The starting design was a nanobody modelled against Clostridial hydrophobic W from Eubacterium sp. AF22-8LB, possibly a single domain of that protein. All structures and outcomes here are computed predictions, and none comes from a binding experiment. Residues are numbered sequentially along each chain, not by an antibody scheme.

Target: MSGTSGQSKRLEAIQIKLTGQVANEYDVYYRVHCQNFGWLGWAKNGESSGSEGHSRRLEAIQICLVPKGQKAPGNTNNAFYKK

Starting nanobody: QVQLQESGGGLVQAGGSLRLSCAASGSPFIPYLMGWYRQAPGKEREFVAGIDFLGSTKYADSVKGRFTISRDNAKNTVYLQMNSLKPEDTAVYYCAVSLTLRRRSRLEDESRYDYWGQGTQVTVSS

The predicted pose of the binder on its target:
Amino acid sequence: MSGTSGQSKRLEAIQIKLTGQVANEYDVYYRVHCQNFGWLGWAKNGESSGSEGHSRRLEAIQICLVPKGQKAPGNTNNAFYKK
Amino acid sequence: QVQLQESGGGLVQAGGSLRLSCAASGSPFIPYLMGWYRQAPGKEREFVAGIDFLGSTKYADSVKGRFTISRDNAKNTVYLQMNSLKPEDTAVYYCAVSLTLRRRSRLEDESRYDYWGQGTQVTVSS
Repeated sequence: MSGTSGQSKRLEAIQIKLTGQVANEYDVYYRVHCQNFGWLGWAKNGESSGSEGHSRRLEAIQICLVPKGQKAPGNTNNAFYKK
Repeated sequence: QVQLQESGGGLVQAGGSLRLSCAASGSPFIPYLMGWYRQAPGKEREFVAGIDFLGSTKYADSVKGRFTISRDNAKNTVYLQMNSLKPEDTAVYYCAVSLTLRRRSRLEDESRYDYWGQGTQVTVSS
């Protein structure tokens, strides 16, 4: 009953969302380390993480499942940079 | 800091089945990449199967059609269902994980895996 889906439409950003029963019980939070930007803020549930229009490569990712109703793992500001 | 615990190994007759499990703990982060390797006596460790967080899978040619990898992200666990086992499958099976996302994520590239389990013995008798 666990599932995830996601799409990286550009090498600069990623979106992740849960599917199935796990989506009813958890939020998925994720953040990326971008070239020259460092670690960005936490995105969730299909929001974009990374950048658009900056040509910054995604270097690393952290992904957490957090029970619904609980806080983000950290700062959610600046999860995505768009030019 | 990620600890991996394999289970499900044992002795089985040729043609039989086993299901290996590996639970990851010690980190709040879900591994992006999870995989299984095996090492028979006197041989190099070899890739068996891998799966990324998005569900993409890769299998060694020698196990395609017989083995299935899956993962349960809520339990932070990866599984290997092994059917139609052959004596040649006899080995210590290791689970391995990576928290990184790299541009060319080849699931079979051993250097991509940062944390390794202790291994579980699978013995297939003829």

The nanobody lay against an exposed strand of the target. In its CDR1 loop, Phe29 touched the target's Trp42, Gln62 and Cys64, Tyr32 met Ile61, and Ile30 rested on Ile63 and Leu65, with a backbone hydrogen bond to Ile63. CDR2 reached Gly6, Ile16 and Ile63, while CDR3 covered Leu11, Leu58, Ala60 and Ile61. Each variant was compared with the incumbent, the best design up to that point. Mutated residues are always the binder's, and their contact partners the target's.

The first variant changed leucine 101 to glutamine in CDR3, where the leucine had lain against Leu58, Ala60 and Ile61. It ranked worse. No reliable pose emerged, plausibly because a polar amide suits that nonpolar patch poorly.

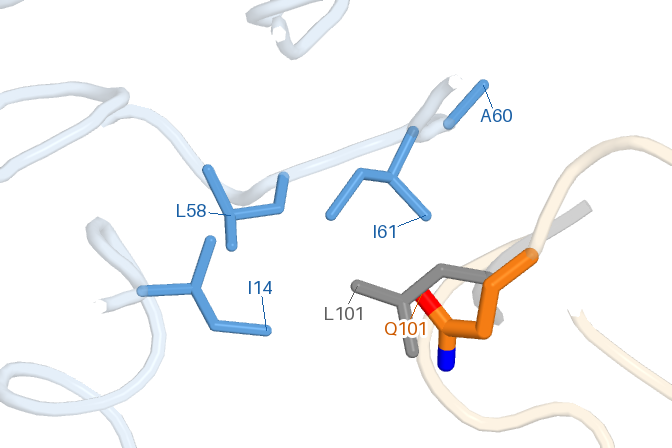
Leucine 101 to glutamine near the target's Leu58, Ala60 and Ile61, with the old side chain gray, the new one orange and target residues blue. These views use one predicted model apiece and draw its polar contacts as dashes; the discussion ignores those that don't recur across predictions.

In CDR2, phenylalanine 53 to histidine was paired with leucine 54 to phenylalanine. Phe53 had touched Ile16 and Ile63, and Leu54 had touched Gly6. The pair ranked far worse and could not be placed with confidence. Either a more polar ring at 53 or added bulk at 54 could have been responsible.

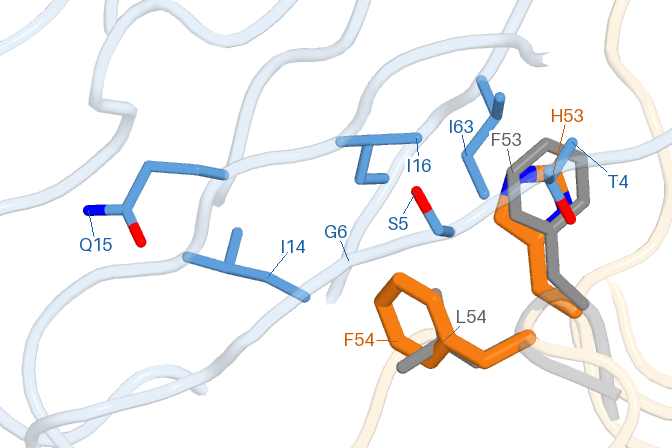
Phenylalanine 53 to histidine and leucine 54 to phenylalanine, overlaid on the incumbent's pose near Gly6, Ile16 and Ile63.

Phenylalanine 53 to serine, on its own, replaced the ring that met Ile16 and Ile63. This also ranked far worse, with no dependable pose. A small polar side chain probably could not cover the two isoleucines as the starting arrangement required.

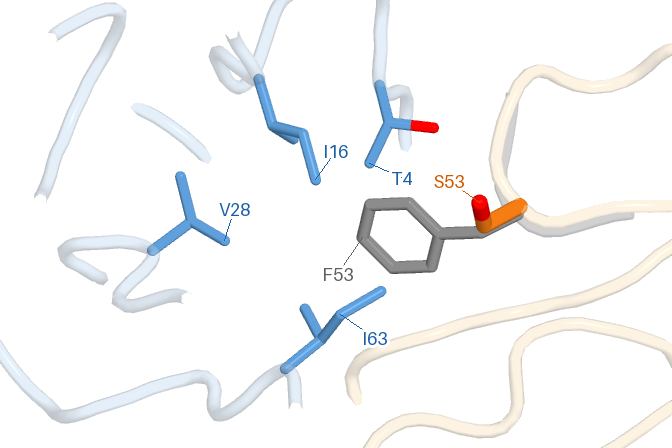
Phenylalanine 53 to serine, overlaid on the incumbent's pose near Ile16 and Ile63.

Tyrosine 32 to phenylalanine and phenylalanine 53 to tyrosine removed a hydroxyl from the ring on Ile61 and added one to the ring on Ile16 and Ile63. The variant ranked better and became the incumbent, with both mutations carried forward. The pose shifted: Phe32 now met Ile63, and Tyr53 had no lasting contact. Pro28 gained Cys64 and a backbone hydrogen bond to Leu65, and Thr100 gained Trp39, while Leu101 left Ala60 and Arg103 left Leu11. A better fit along the strand may explain the gain, though neither mutation can be credited alone.

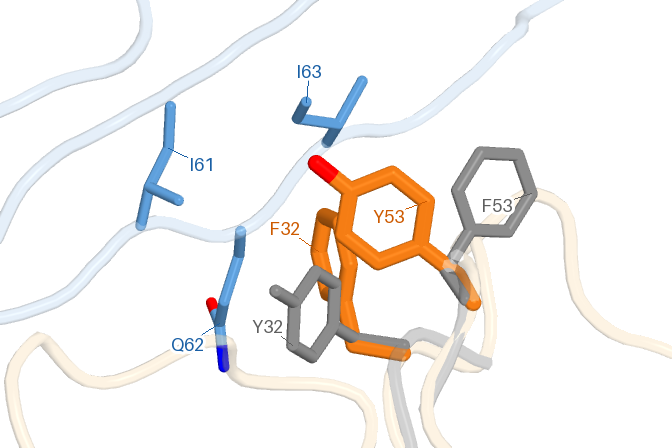
Tyrosine 32 to phenylalanine and phenylalanine 53 to tyrosine, with the earlier binder overlaid on the variant's pose near Ile61, Gln62 and Ile63.

Proline 28 to leucine came with phenylalanine 32 to tyrosine. The proline had held Cys64 and Leu65, and the phenylalanine Ile63. Together they ranked far worse. Tyr32 still touched Ile63, but Leu28 met Pro67 in place of the proline's partners, and Phe29 lost Gln62. CDR1 seemed to have loosened, through one mutation or both.

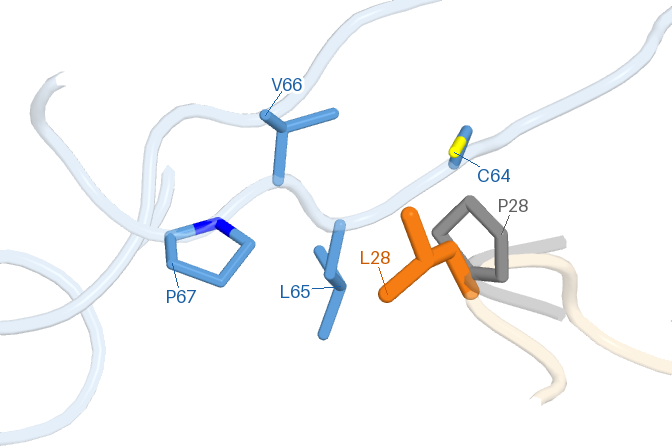
Proline 28 to leucine beside Cys64, Leu65, Val66 and Pro67.

Leucine 101 to phenylalanine enlarged a residue that, in the incumbent, leaned on Ile61 and hydrogen-bonded to it backbone to backbone. The result ranked worse. Both interactions survived, so the contacts did not explain the drop, though a flat ring may fit less well than a branched chain.

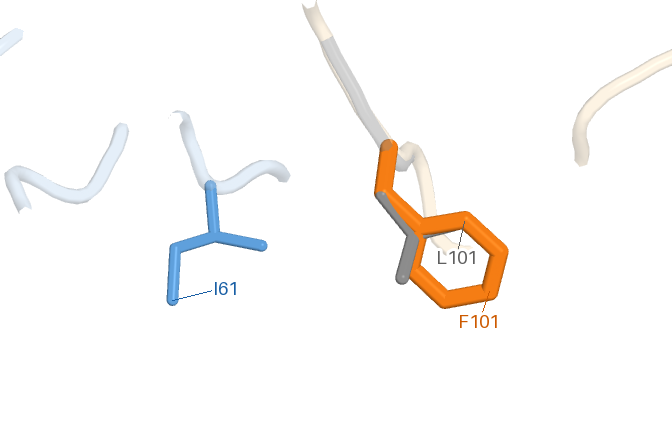
Leucine 101 to phenylalanine beside Ile61.

Threonine 100 to phenylalanine was combined with arginine 103 to histidine. Thr100 had touched Trp39 and hydrogen-bonded to Gln62. Arg103 had lain against Glu59, with a backbone hydrogen bond to it, and against the similarly charged Arg57. This variant ranked far worse, and its placement was uncertain. Losing either the threonine's hydroxyl or the arginine's long side chain may have outweighed any relief of charge repulsion.

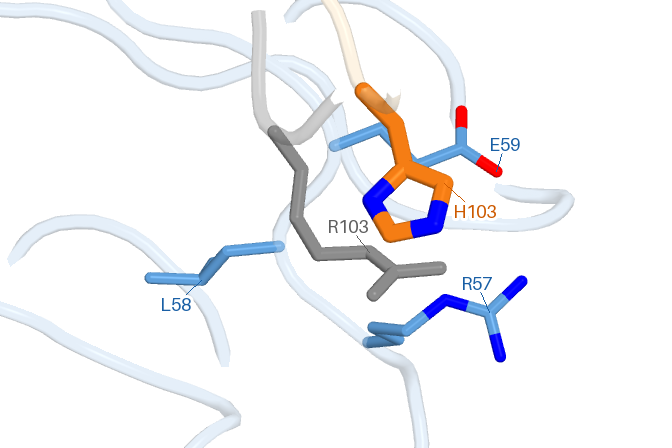
Arginine 103 to histidine, overlaid on the incumbent's pose near Arg57, Leu58 and Glu59.

Phenylalanine 29 to proline and leucine 99 to isoleucine altered one residue spanning Trp42, Gln62 and Cys64 and another that only grazed Ile61 and Gln62. The ranking was about the same, and the incumbent stayed. Pro29 kept only Cys64, Ile99 settled against Gln62, and Pro28 lost its hold on Cys64 and Leu65. The contacts left it unclear why these losses cost so little.

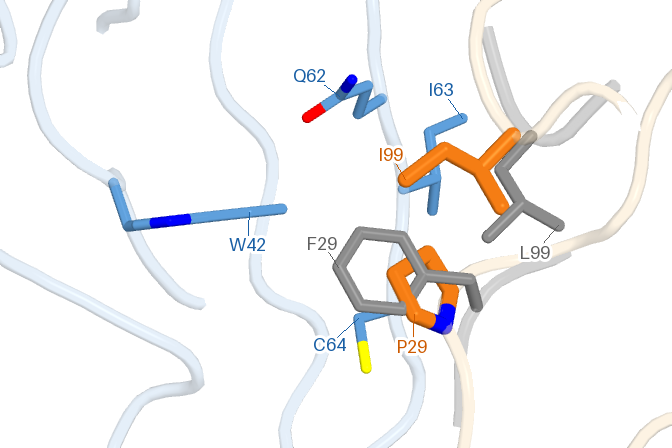
Phenylalanine 29 to proline and leucine 99 to isoleucine near Trp42, Gln62 and Cys64.

Threonine 100 to tyrosine and leucine 101 to tryptophan put large rings where CDR3 had met Trp39, Gln62 and Ile61. They ranked far worse, yielding no trustworthy pose. Crowding may have kept the loop's backbone from reaching the strand.

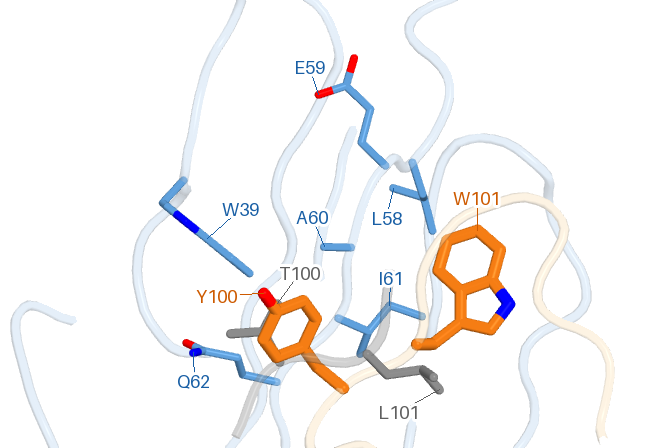
Threonine 100 to tyrosine and leucine 101 to tryptophan near Trp39, Ile61 and Gln62.

Phenylalanine 32 to tyrosine, at the Ile63 contact, was next joined by leucine 99 to phenylalanine, at the fringe of Ile61 and Gln62. The combination ranked far worse and had no convincing pose. A hydroxyl against a nonpolar surface and extra bulk at 99 were both possible causes.

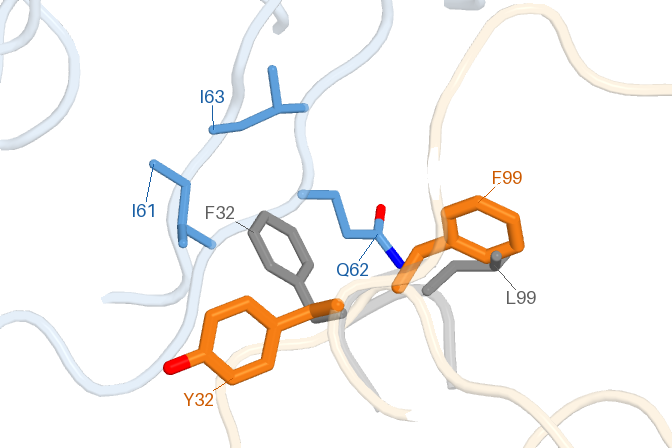
Phenylalanine 32 to tyrosine and leucine 99 to phenylalanine, overlaid on the incumbent's pose near Ile61, Gln62 and Ile63.

Another variant made phenylalanine 32 to tryptophan and arginine 102 to lysine. Phe32 had sat on Ile63, whereas Arg102 only brushed Glu59 and Ala60. It too ranked far worse, without a settled pose. The larger ring seemed the likelier cause, since lysine kept the charge at a marginal contact, but the two were not separated.

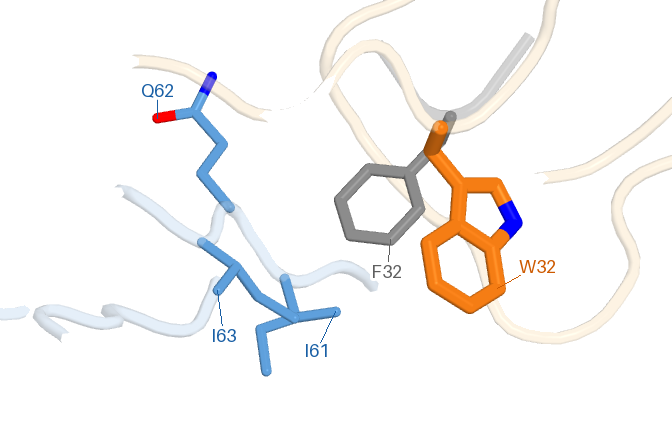
Phenylalanine 32 to tryptophan near Ile61, Gln62 and Ile63.

Arginine 104 to glycine removed a CDR3 side chain with no consistent target contact. The ranking hardly moved, and the mutation was not kept. Gly104 likewise made no lasting contact, although Phe32 picked up Ile61. The arginine apparently contributed little to the interface.

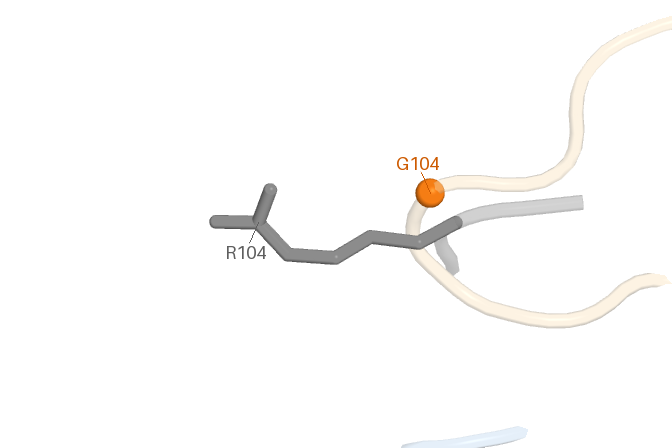
Arginine 104 to glycine, with no target residue near enough to draw.

Phenylalanine 29 to threonine replaced the ring lying across Trp42, Gln62 and Cys64. This single mutation ranked far worse and left the pose in doubt. Since proline had been tolerated here alongside Ile99, threonine's polarity or backbone preferences may have mattered as well as its smaller size.

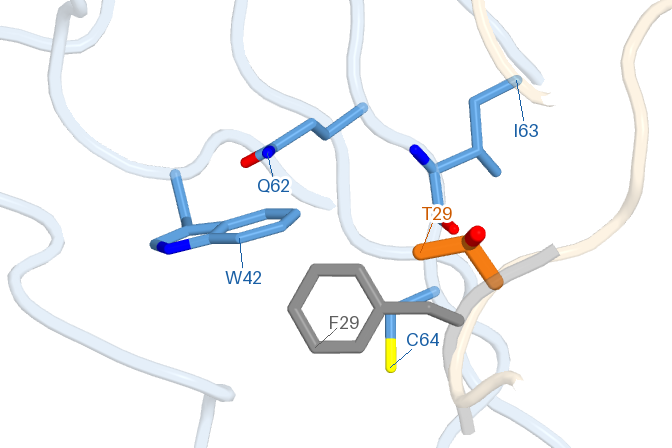
Phenylalanine 29 to threonine near Trp42, Gln62 and Cys64.

Leucine 101 to glutamate introduced a charge at the Ile61 contact. The variant ranked far worse, and no firm pose was found. Burying a carboxylate against isoleucine would be costly, consistent with the milder setback from neutral glutamine in the starting design.

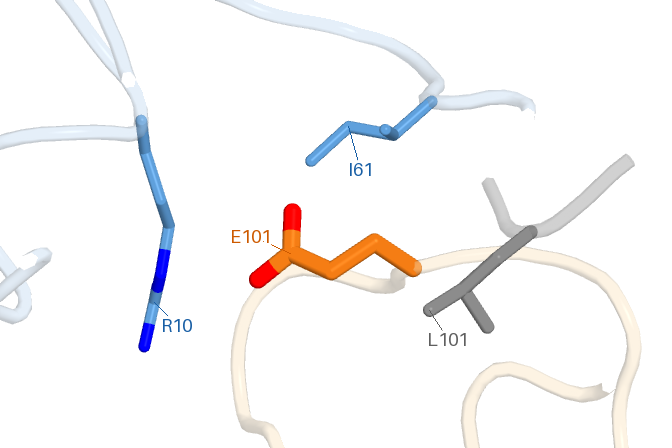
Leucine 101 to glutamate near Arg10 and Ile61.

Phenylalanine 32 to isoleucine exchanged the ring on Ile63 for a branched chain. It ranked worse. The pose shifted so that Ile32 met Ile61, and Tyr53 touched Ile16 and Ile63 and formed a hydrogen bond with Thr4 involving backbone. However, Pro28 lost Cys64 and its bond to Leu65, and Phe29 lost Cys64. The CDR2 gains apparently did not repay the CDR1 losses.

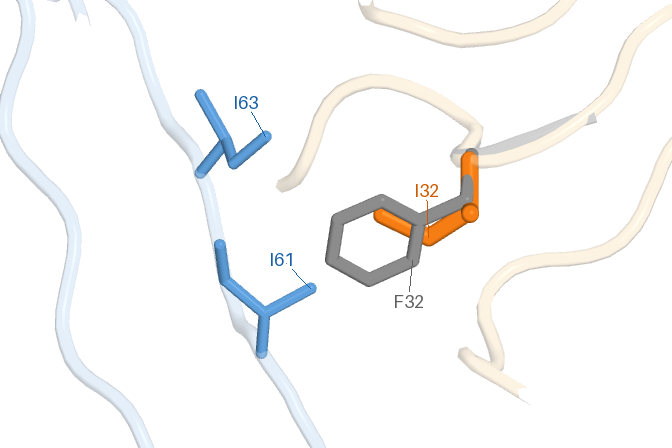
Phenylalanine 32 to isoleucine, with the incumbent overlaid on the variant's pose near Ile61 and Ile63.

Leucine 99 to histidine changed the residue that skimmed Ile61 and Gln62. This ranked better, and His99 was carried into the new incumbent. The histidine touched the same residues just as lightly, so the contacts gave no explanation. An effect on the shape of CDR3 was one possibility.

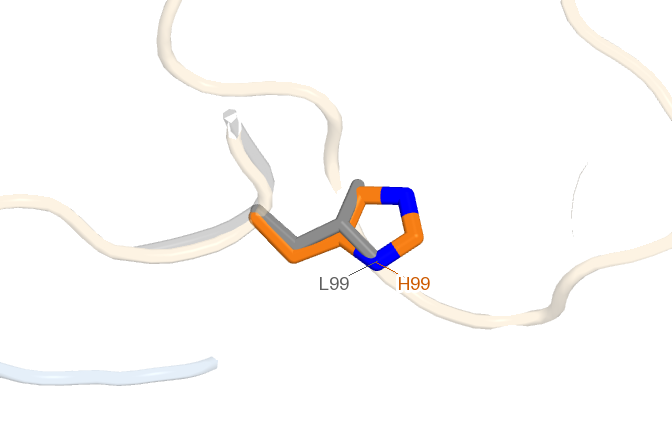
Leucine 99 to histidine, with no target residue close enough to show.

Proline 28 to lysine altered the residue that touched Cys64 and shared a backbone hydrogen bond with Leu65. The variant ranked worse. Lys28 retained both interactions and added a hydrogen bond to Gln70, so lost contacts were not the reason. Proline's rigidity may have helped shape CDR1, which would also fit the variant containing Leu28.

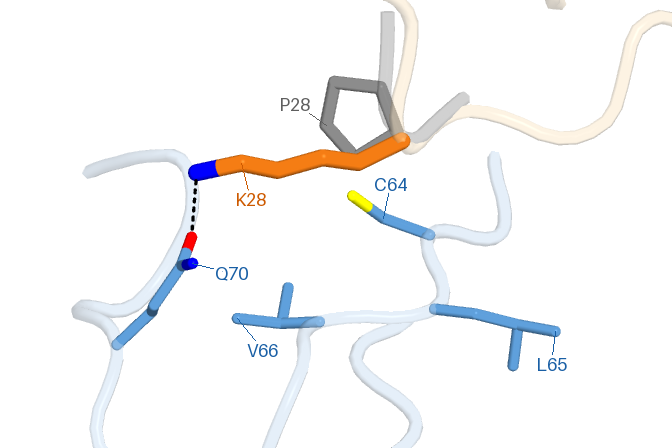
Proline 28 to lysine near Cys64, Leu65 and Gln70.

The best design overall carried tyrosine 32 to phenylalanine, phenylalanine 53 to tyrosine and leucine 99 to histidine. It ranked far better than the start, and its predicted interface was moderately confident.

Final nanobody: QVQLQESGGGLVQAGGSLRLSCAASGSPFIPFLMGWYRQAPGKEREFVAGIDYLGSTKYADSVKGRFTISRDNAKNTVYLQMNSLKPEDTAVYYCAVSHTLRRRSRLEDESRYDYWGQGTQVTVSS

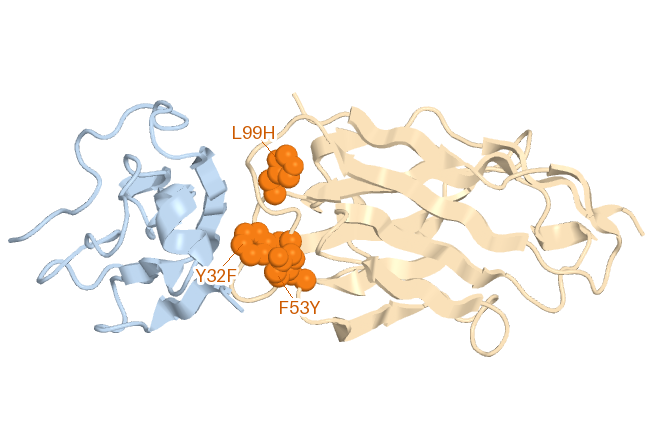
The whole final complex, with the target pale blue, the binder pale orange and side chains that differ from the start as orange spheres.

The predictions favored a binder that followed the target from Glu59 to Leu65, with backbone hydrogen bonds from its Arg103 to Glu59, Leu101 to Ile61, Ile30 to Ile63 and Pro28 to Leu65. Around those bonds they favored mostly nonpolar side chains: rigid proline at 28, phenylalanine at 29 over Trp42 and Cys64, isoleucine at 30 and phenylalanine at 32 on Ile63, and leucine at 101 on Ile61. The small, polar Thr100 served Trp39 and Gln62, and Arg103 lay along Arg57 to Glu59, though neither was mutated alone. Histidine was preferred at 99, the leading designs kept a large aromatic residue at 53, and Arg104 appeared dispensable. The predictions argued against polar, charged or aromatic residues at 101, threonine at 29, serine at 53 and, less certainly, bulky rings at 100 or anything larger than phenylalanine at 32. They also disfavored trading CDR1's hold on Cys64 and Leu65 for contacts elsewhere.